Scientist: The target is a DUF6916 domain-containing protein from Mesorhizobium: MASVSDFEQGQTFTIEAGGRQIPLELSAVKPIAASPRPGGGFSLLFKGPRDIALPQATYLFTGESGSHEIFIVPVAADATGRLYEAVFN

The starting minibinder is: SSLKEIIEELIEIMKELEEELKNGDLDTITYEDGNVFINAERLSSDDDDDERFRALTYLYDDDGDQEAVLIAYITGDDIDVYDIENAITQ

Computed backbone of the complex, before any changes:
């Protein structure tokens, strides 16, 4: 379980997938507009390497301050990298 | 209805919401009918070539408790739907 205060733009996380440690950068932390829940929700955008396509799944994100299990979905890719979104509702 | 039929109905609604977002040049739109609430939001910026949207669907039971949250990513005719597994700590 996680709070928006656990995340700050620019943080780097490492996940393990397929026996590899893959770096992901937290490129954005955004509130969820018009959420029907009290207090709302938030989303995180992570940017990872262009040459590694992570499928949608829950991964263990390990950062400097600790670890979180986060479900991510690939949402974009360009020449500089791949973007994944995690929505916390 | 089966879960497949429910998702197919939601996809039709999401296509209508996508059209409204595009035609109105809107950043967000909401839909509410019965036990269904949908919040659709534009993800693309002015610099992006492809218009991308995200629709969050909140499903409630008859007691008003949240049963599920679905997330759909929409690019043109492509709509990919997922069940959300992340939780917020209070």
């Amino acid at each position: 379980m996680a709070s928006v205060s656990d995340f700050e733009q620019g943080q780097t996380f490492t996940i393990e997938a397929g026996g590899r440690q893959i770096p992901l950068e937290l490129s954005a932390v955004k509130p969820i507009a018009a959420s029907p829940r009290p207090g709302g929700g938030f989303s995180l955008l992570f940017k990872g390497p262009r040459d590694i396509a992570l499928p949608q799944a829950t991964y263990l994100f390990t950062g400097e301050s600790g670890s979180h299990e986060i479900f991510i979905v690939p949402v974009a890719a360009d020449a500089t990298g791949r973007l994944y979104e995690a929505v916390f509702n | 209805s089966s879960l497949k039929e429910i998702i197919e109905e939601l996809i039709e609604i999401m296509k209508e919401l996508e059209e409204e977002l595009k035609n109105g040049d809107l950043d967000t739109i909401t839909y509410e009918d019965g036990n269904v609430f949908i919040n659709a939001e534009r993800l693309s910026s002015d610099d992006d070539d492809d218009e991308r949207f995200r629709a969050l669907t909140y499903l409630y039971d008859d007691d008003g408790d949240q049963e599920a949250v679905l997330i759909a990513y929409i690019t043109g005719d492509d709509i990919d739907v997922y069940d959300i597994e992340n939780a917020i700590t209070q």

Colleague: Every structure and outcome here is a computed prediction, with no experimental confirmation.

Scientist: Would the N39R+V69R candidate bind the target less well than the starting design?

Colleague: Yes, it is predicted to bind less well. Binder N39 grazes target I32, A33 and A34, while binder V69 rests against target N89. Long, charged arginines may fit poorly there, but the candidate cannot be placed reliably, so that is an inference.

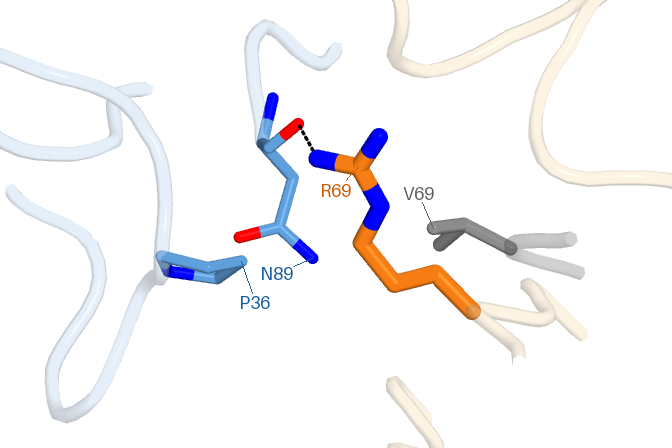
V69R near target P36 and N89, with the old side chain gray, the new one orange and target residues blue. The close-ups each come from a single predicted structure, whose polar contacts are dashed; the text counts only contacts that most of the models share.

Scientist: Which better describes V69L+E85I: stronger than the running best, still the starting design, or weaker?

Colleague: Weaker, in the prediction. Binder V69 meets target N89, and binder E85 lies against target F71. Both replacements are hydrophobic, which alone does not ensure a fit, and their own contacts are uncertain.

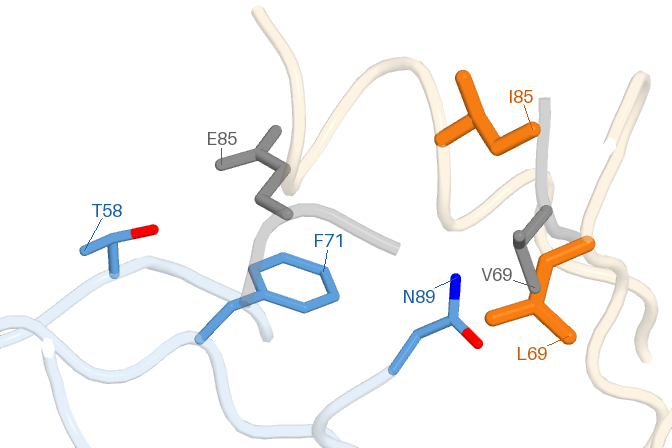
V69L+E85I with target T58, F71 and N89.

Scientist: For Y73W+D83G+I88L, what is the direction of any change in binding?

Colleague: Downward: modelled binding deteriorates. Binder Y73 touches target V73 and V75 and hydrogen-bonds to target E85; tryptophan lacks its hydroxyl. Binder I88 meets target F42, F88 and N89, while binder D83 has no stable partner. The new arrangement is unresolved, and no single mutation can be blamed.

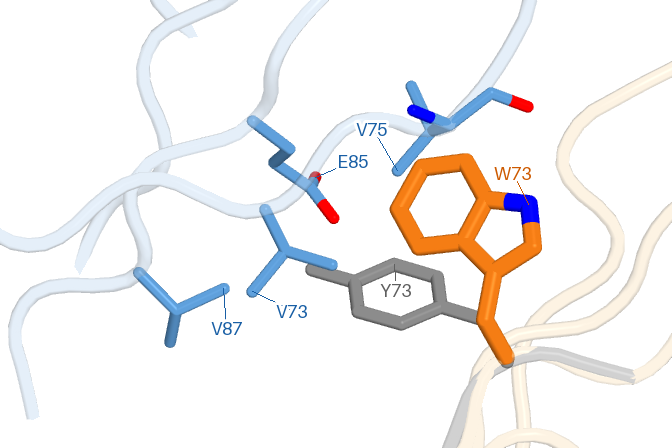
Y73W overlaid on the earlier pose, with target V73, V75, E85 and V87.

Scientist: Would Y58H+T89R compromise the binder's hold?

Colleague: Yes, a weaker hold is expected. Binder Y58 leans on target P36 and hydrogen-bonds to target N89, a span the shorter histidine may not cover. Binder T89 touches target M1 and bonds to the backbone of target A2. Neither replacement can be located with confidence.

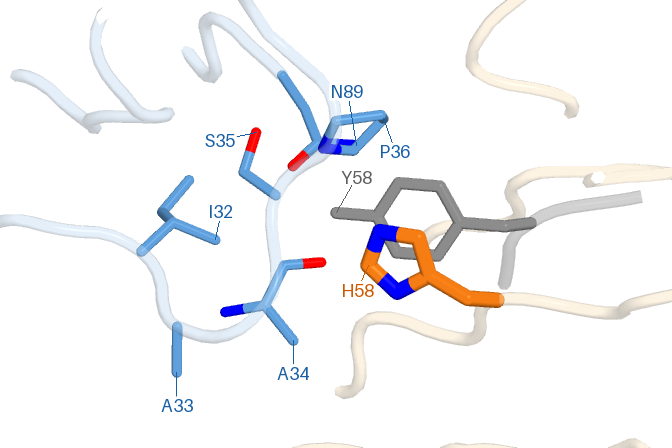
Y58H with target I32 through P36 and N89.

Scientist: If the running best acquires Y82F+E85R, which way would binding move?

Colleague: Downward, by prediction. Binder Y82 sits against target Q56, F71 and V73, and binder E85 shares that F71 ring. The pair removes a hydroxyl and reverses a charge, but without a dependable pose the cause stays open.

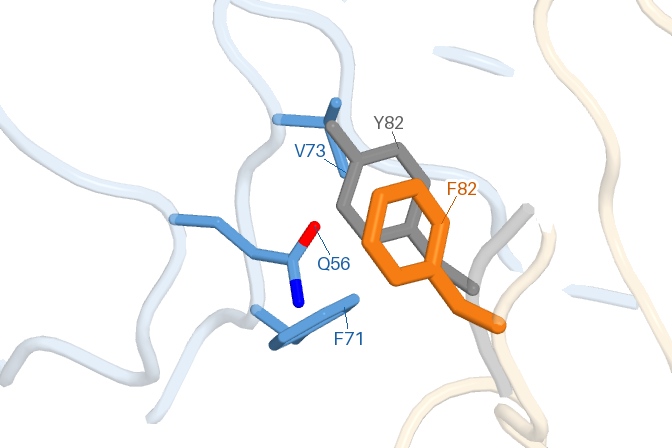
Y82F with target Q56, F71 and V73.

Scientist: Would R54S+E85F bind less well than the running best?

Colleague: Yes, far less well, as modelled. Binder R54, on the third strand, forms a salt bridge with target E85, which serine cannot replace. That loss plausibly matters, though the binder's own E85, beside target F71, changes too, and the new contacts are uncertain.

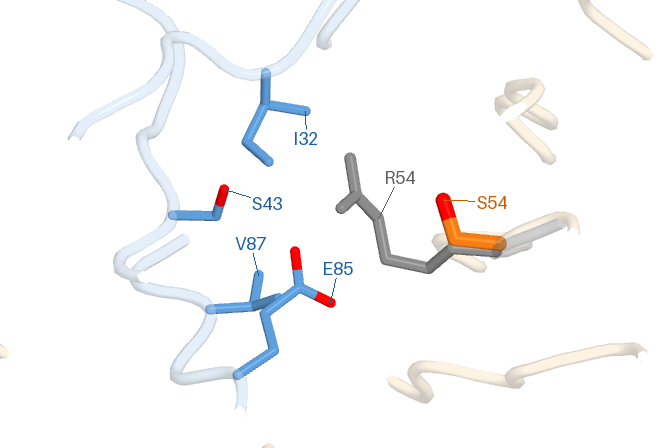
R54S overlaid on the earlier pose, with target I32, S43, E85 and V87.

Scientist: Is R52Q+Q66L+Y82L a stronger binder or a weaker one?

Colleague: Neither; predicted binding is about equal, so the starting design stays. In a shifted pose, binder Q52 settles onto target V75, which R52 only brushes, and binder L66 trades faint contacts with target R37 and N89 for packing against P36. Binder R54 also gains target V87. However, binder L82 keeps target Q56 while losing F71 and V73, and binder F37 leaves target P36. Gains and losses may cancel.

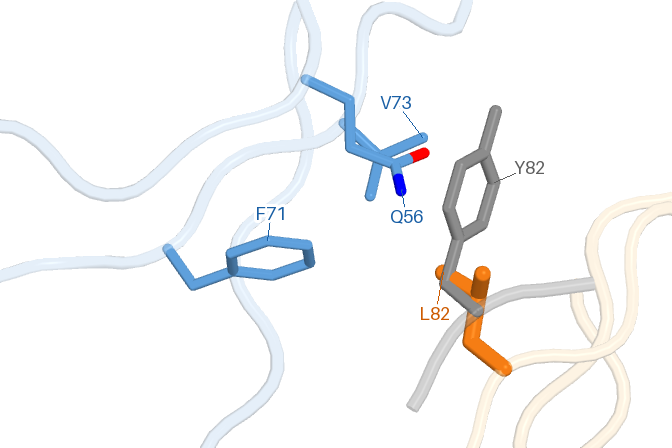
Y82L with target Q56, F71 and V73.

Scientist: In which direction, if any, does R54L+N86G change binding?

Colleague: Sharply downward, as computed. Leucine cannot make the salt bridge to target E85. Glycine removes the side chain of binder N86, which hydrogen-bonds to the backbone of target F71 and V87 and nestles against target F71 and F88. Two polar anchors probably go together, and no reliable pose emerges.

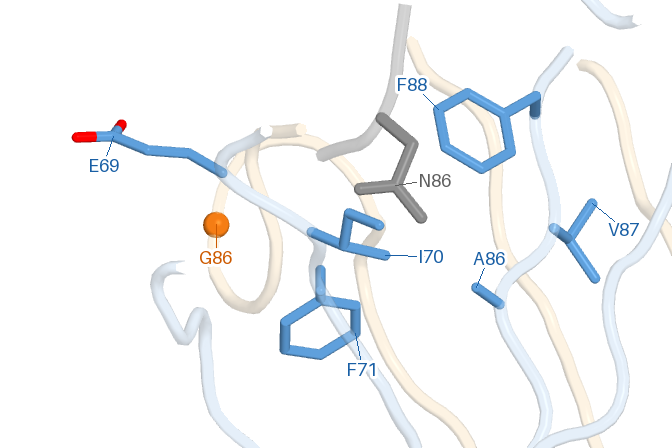
N86G overlaid on the earlier pose, with target E69 through F71 and A86 through F88.

Scientist: Would N39S+S45Y+I84D compromise the hold?

Colleague: Unlikely; the modelled hold tightens, and this becomes the running best. Binder S39 hydrogen-bonds to the backbone of target A33 and meets A34. Binder loop position 45, previously without a steady partner, lays a tyrosine against target L45, V75 and L83, a hydrophobic patch suited to a ring. The pose shifts, with binder position 84 moving from target V87 to F71 and binder R54 picking up V87. The mutations share the credit.

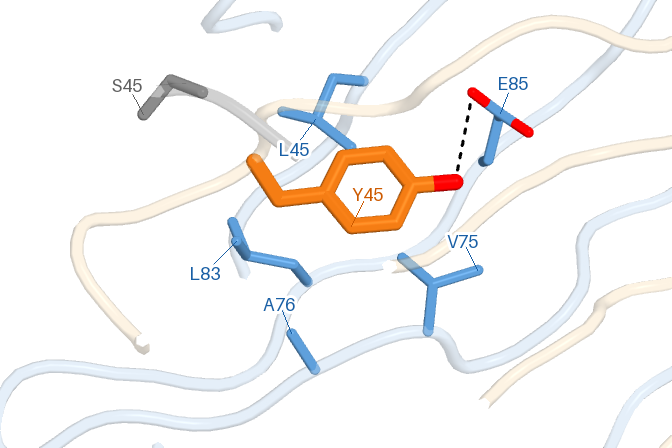
S45Y, with the old binder overlaid on the new pose, near target L45, V75, A76 and L83.

Scientist: Suppose this new running best acquires E41M+R54K. Where would binding go?

Colleague: Far downward, the prediction says. Binder E41 hydrogen-bonds to the backbone of target A33, a job methionine does poorly. Lysine keeps the charge of binder R54 but may not match its reach toward target E85 and V87. The pose is uncertain, and either mutation could be responsible.

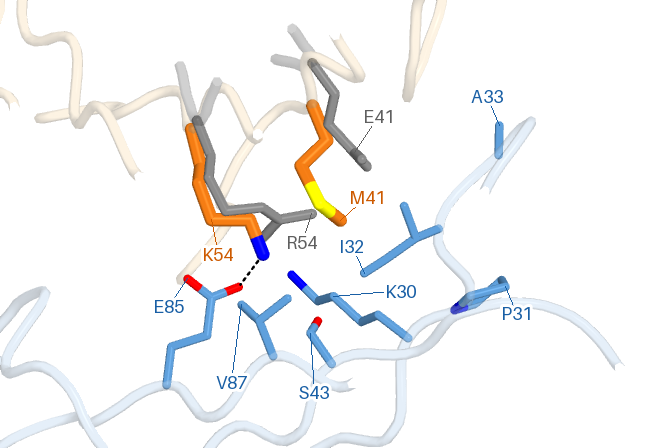
E41M+R54K with target K30 through A33, E85 and V87.

Scientist: Would Y58F+I88L bind less well than the running best?

Colleague: Yes, weaker binding is predicted. Binder F58 still touches target N89 but has no hydroxyl to bond with it, and loses target P36. Binder position 88 barely reaches the target either way. The bond from binder S39 to target A33 also goes, as does binder R54's contact with target V87. The missing hydroxyl is a plausible cause.

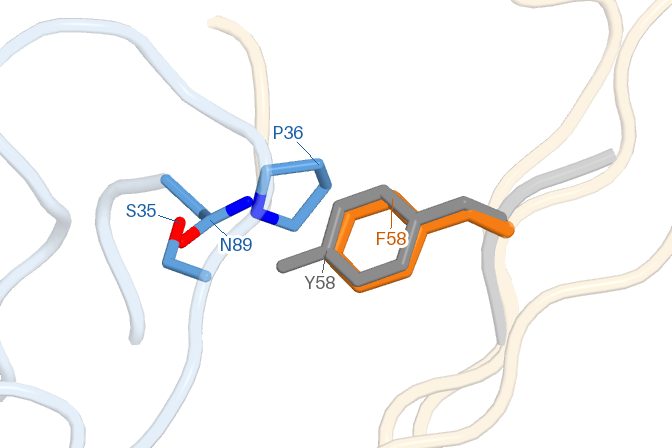
Y58F with target S35, P36 and N89.

Scientist: Which describes F37Y+R54L+A87L, stronger or weaker?

Colleague: Much weaker, as modelled. Binder F37 rests on target P36 and binder A87 on target F71, and both grow larger. Leucine at binder position 54 again rules out the salt bridge to target E85, a recurring suspect, although this candidate has no trustworthy placement.

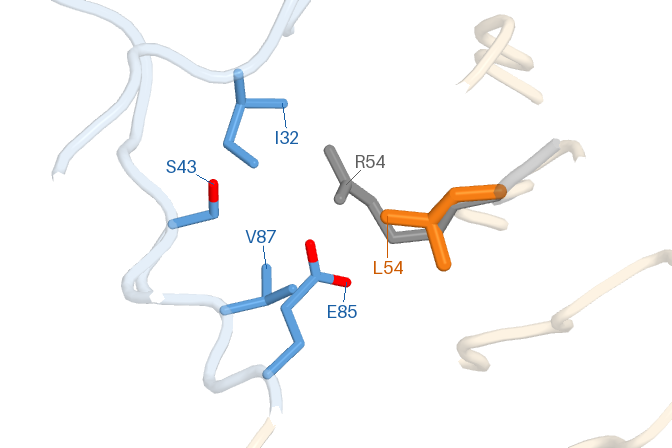
R54L overlaid on the earlier pose, with target I32, S43, E85 and V87.

Scientist: What direction does binding take with F37L+Q90T?

Colleague: Downward, by prediction. Binder L37 keeps the contact with target P36. In the running best, binder Q90 bonds to the backbone of target F71 and V87, as binder N86 does in the starting design. The shorter threonine makes no steady contact, which may explain the decline. Binder E41 also lets go of target A33.

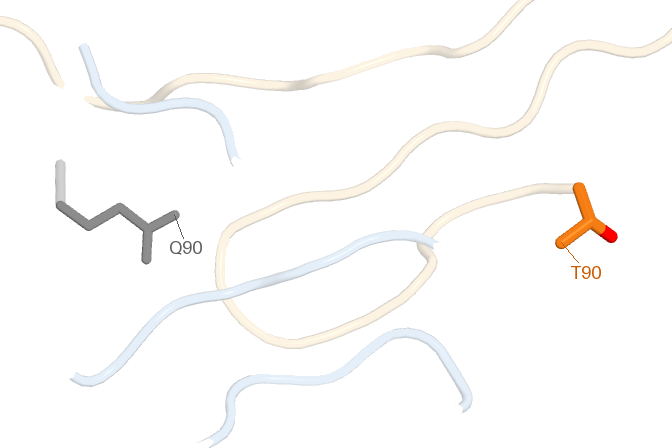
Q90T, with the old binder overlaid on the new pose and no target residue near enough to draw.

Scientist: Would E41P+Y58F+I71V compromise the hold?

Colleague: Yes, severely, in the prediction. Binder E41 bonds to target A33, binder Y58 bonds to target N89, and binder I71 covers target V87. The mutations remove both bonding groups and trim the packing, and proline may distort the second strand. With the pose unresolved, these remain inferences.

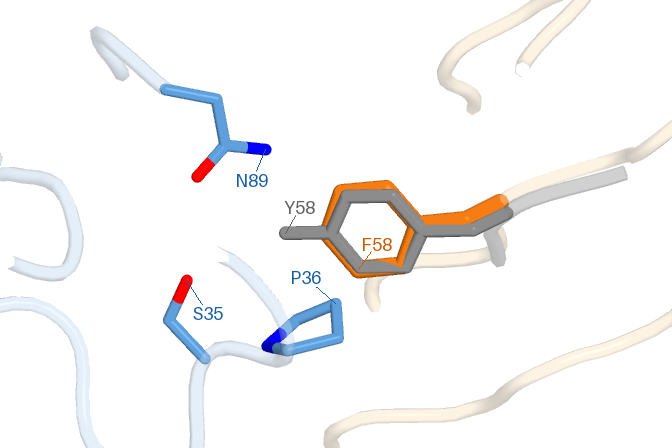
Y58F overlaid on the earlier pose, with target S35, P36 and N89.

Scientist: If the running best acquires E41S+D84S, which way would binding move?

Colleague: Steeply downward, as computed. Binder E41 reaches the backbone of target A33, and binder D84 lies against target F71. Serines may be too short to stand in for these acidic side chains, but their contacts cannot be assigned.

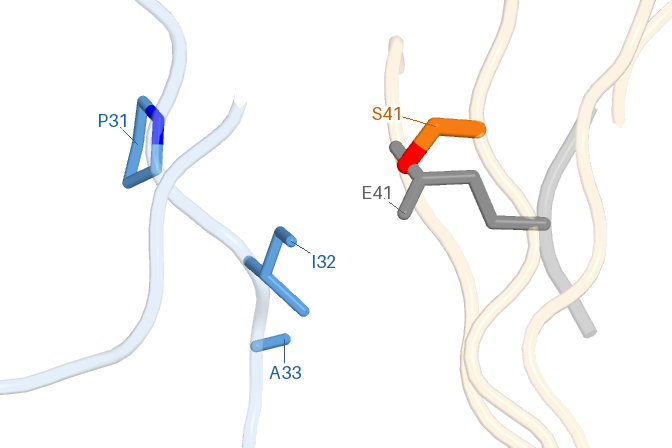
E41S with target P31, I32 and A33.

Scientist: Would F37L+R52N+A87K bind less well than the running best?

Colleague: Yes, that is the expectation. Binder L37 loses target P36 and only skims A34. Binder N52 gives up arginine's bond to the backbone of target V75, and binder K87 leaves target F71. Binder S39 and E41 also lose contacts with target A34 and A33. Since leucine keeps P36 in F37L+Q90T, that loss seems to depend on context.

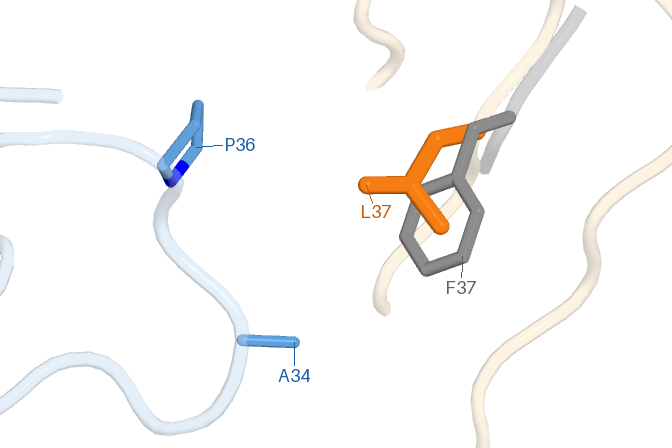
F37L with target A34 and P36.

Scientist: Is A40L+Q66L stronger or weaker than the running best?

Colleague: Much stronger, as predicted, and it becomes the running best. Binder Q66 has no steady partner, whereas L66 lies against target R37, whose side chain offers a nonpolar stretch below its charge. Binder position 40 has no steady target contact before or after, so any effect is probably indirect. Binder Y82 and E85 gain target F71, and binder E85 bonds to target T58, although the bonds to target A33 and binder R54's contact with target V87 disappear. Q66L also appears in the neutral R52Q+Q66L+Y82L, and no candidate isolates it.

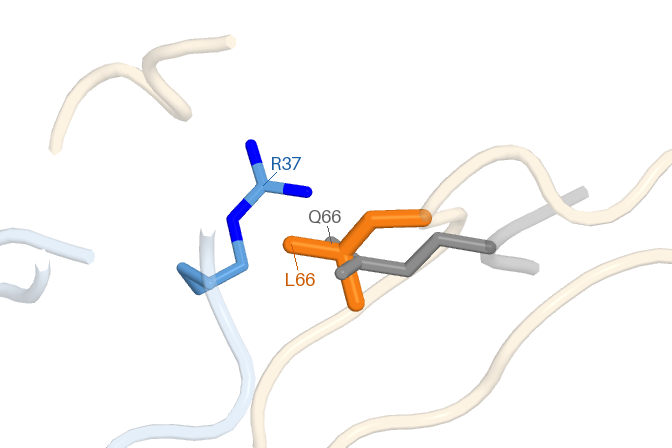
Q66L with target R37.

Scientist: For Y45W+I88S, which way does binding change, if at all?

Colleague: Upward: modelled binding improves, and both mutations are carried forward. Binder W45 keeps target L45 and V75 but loses A76 and L83. Binder I88 hardly reaches target N89, whereas S88 bonds through its backbone to target R37. Perhaps the smaller residue lets the tail settle, or the larger ring fits its patch better.

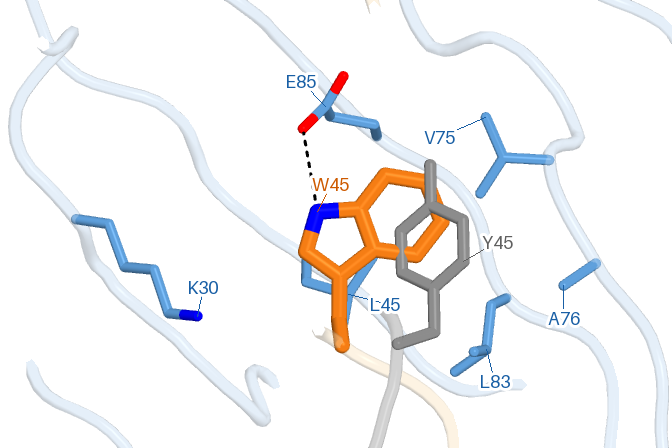
Y45W with target L45, V75, A76 and L83.

Scientist: Would E16K+Y60F compromise the hold?

Colleague: Unlikely; the predicted hold stays about the same, and the running best is unchanged. Binder position 16, on the helix, has no steady target contact either way. Binder F60 sits more firmly against target P36 and R37 than Y60 does, but binder S88 loses its bond to R37, possibly offsetting that.

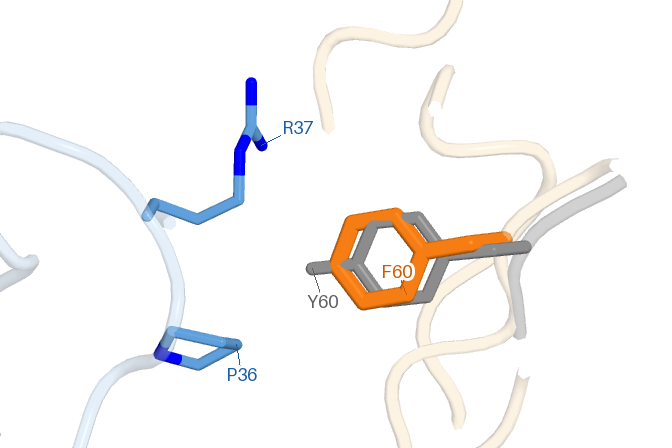
Y60F with target P36 and R37.

Scientist: Which design is best overall?

Colleague: The one carrying N39S+A40L+S45W+Q66L+I84D+I88S. It is predicted to bind far better than the start, with a confidently modelled interface: SSLKEIIEELIEIMKELEEELKNGDLDTITYEDGNVFISLERLSWDDDDDERFRALTYLYDDDGDLEAVLIAYITGDDIDVYDDENASTQ

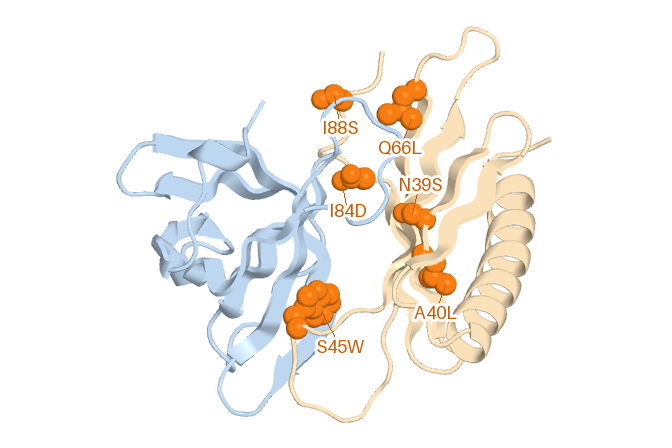
The whole final complex, with the target pale blue, the binder pale orange and side chains that differ from the start as orange spheres.

Scientist: What does this target want from a binder?

Colleague: The predictions favor a sheet that combines nonpolar packing with well-placed polar groups. Binder L56 and I71 cover target V87, binder F37 covers target P36, and binder R54 pairs with target E85. Tyrosines at binder positions 58 and 73 both pack and hydrogen-bond, reaching target N89 and E85 respectively.

Around that core, they favor an aromatic at binder position 45 for target L45 and V75, and leucine at 66 and serine at 88 beside target R37. Binder Y82, E85 and N86 surround target F71, with N86 bonding to the target backbone, while binder D84 bonds to target N89.

They disfavor replacing binder R54, even with lysine, or binder E41: every such candidate has far weaker predicted binding. Candidates that replace binder Y58 or F37, or enlarge binder V69, also fall behind. Because mutations always come in groups, each preference at a single position remains an inference.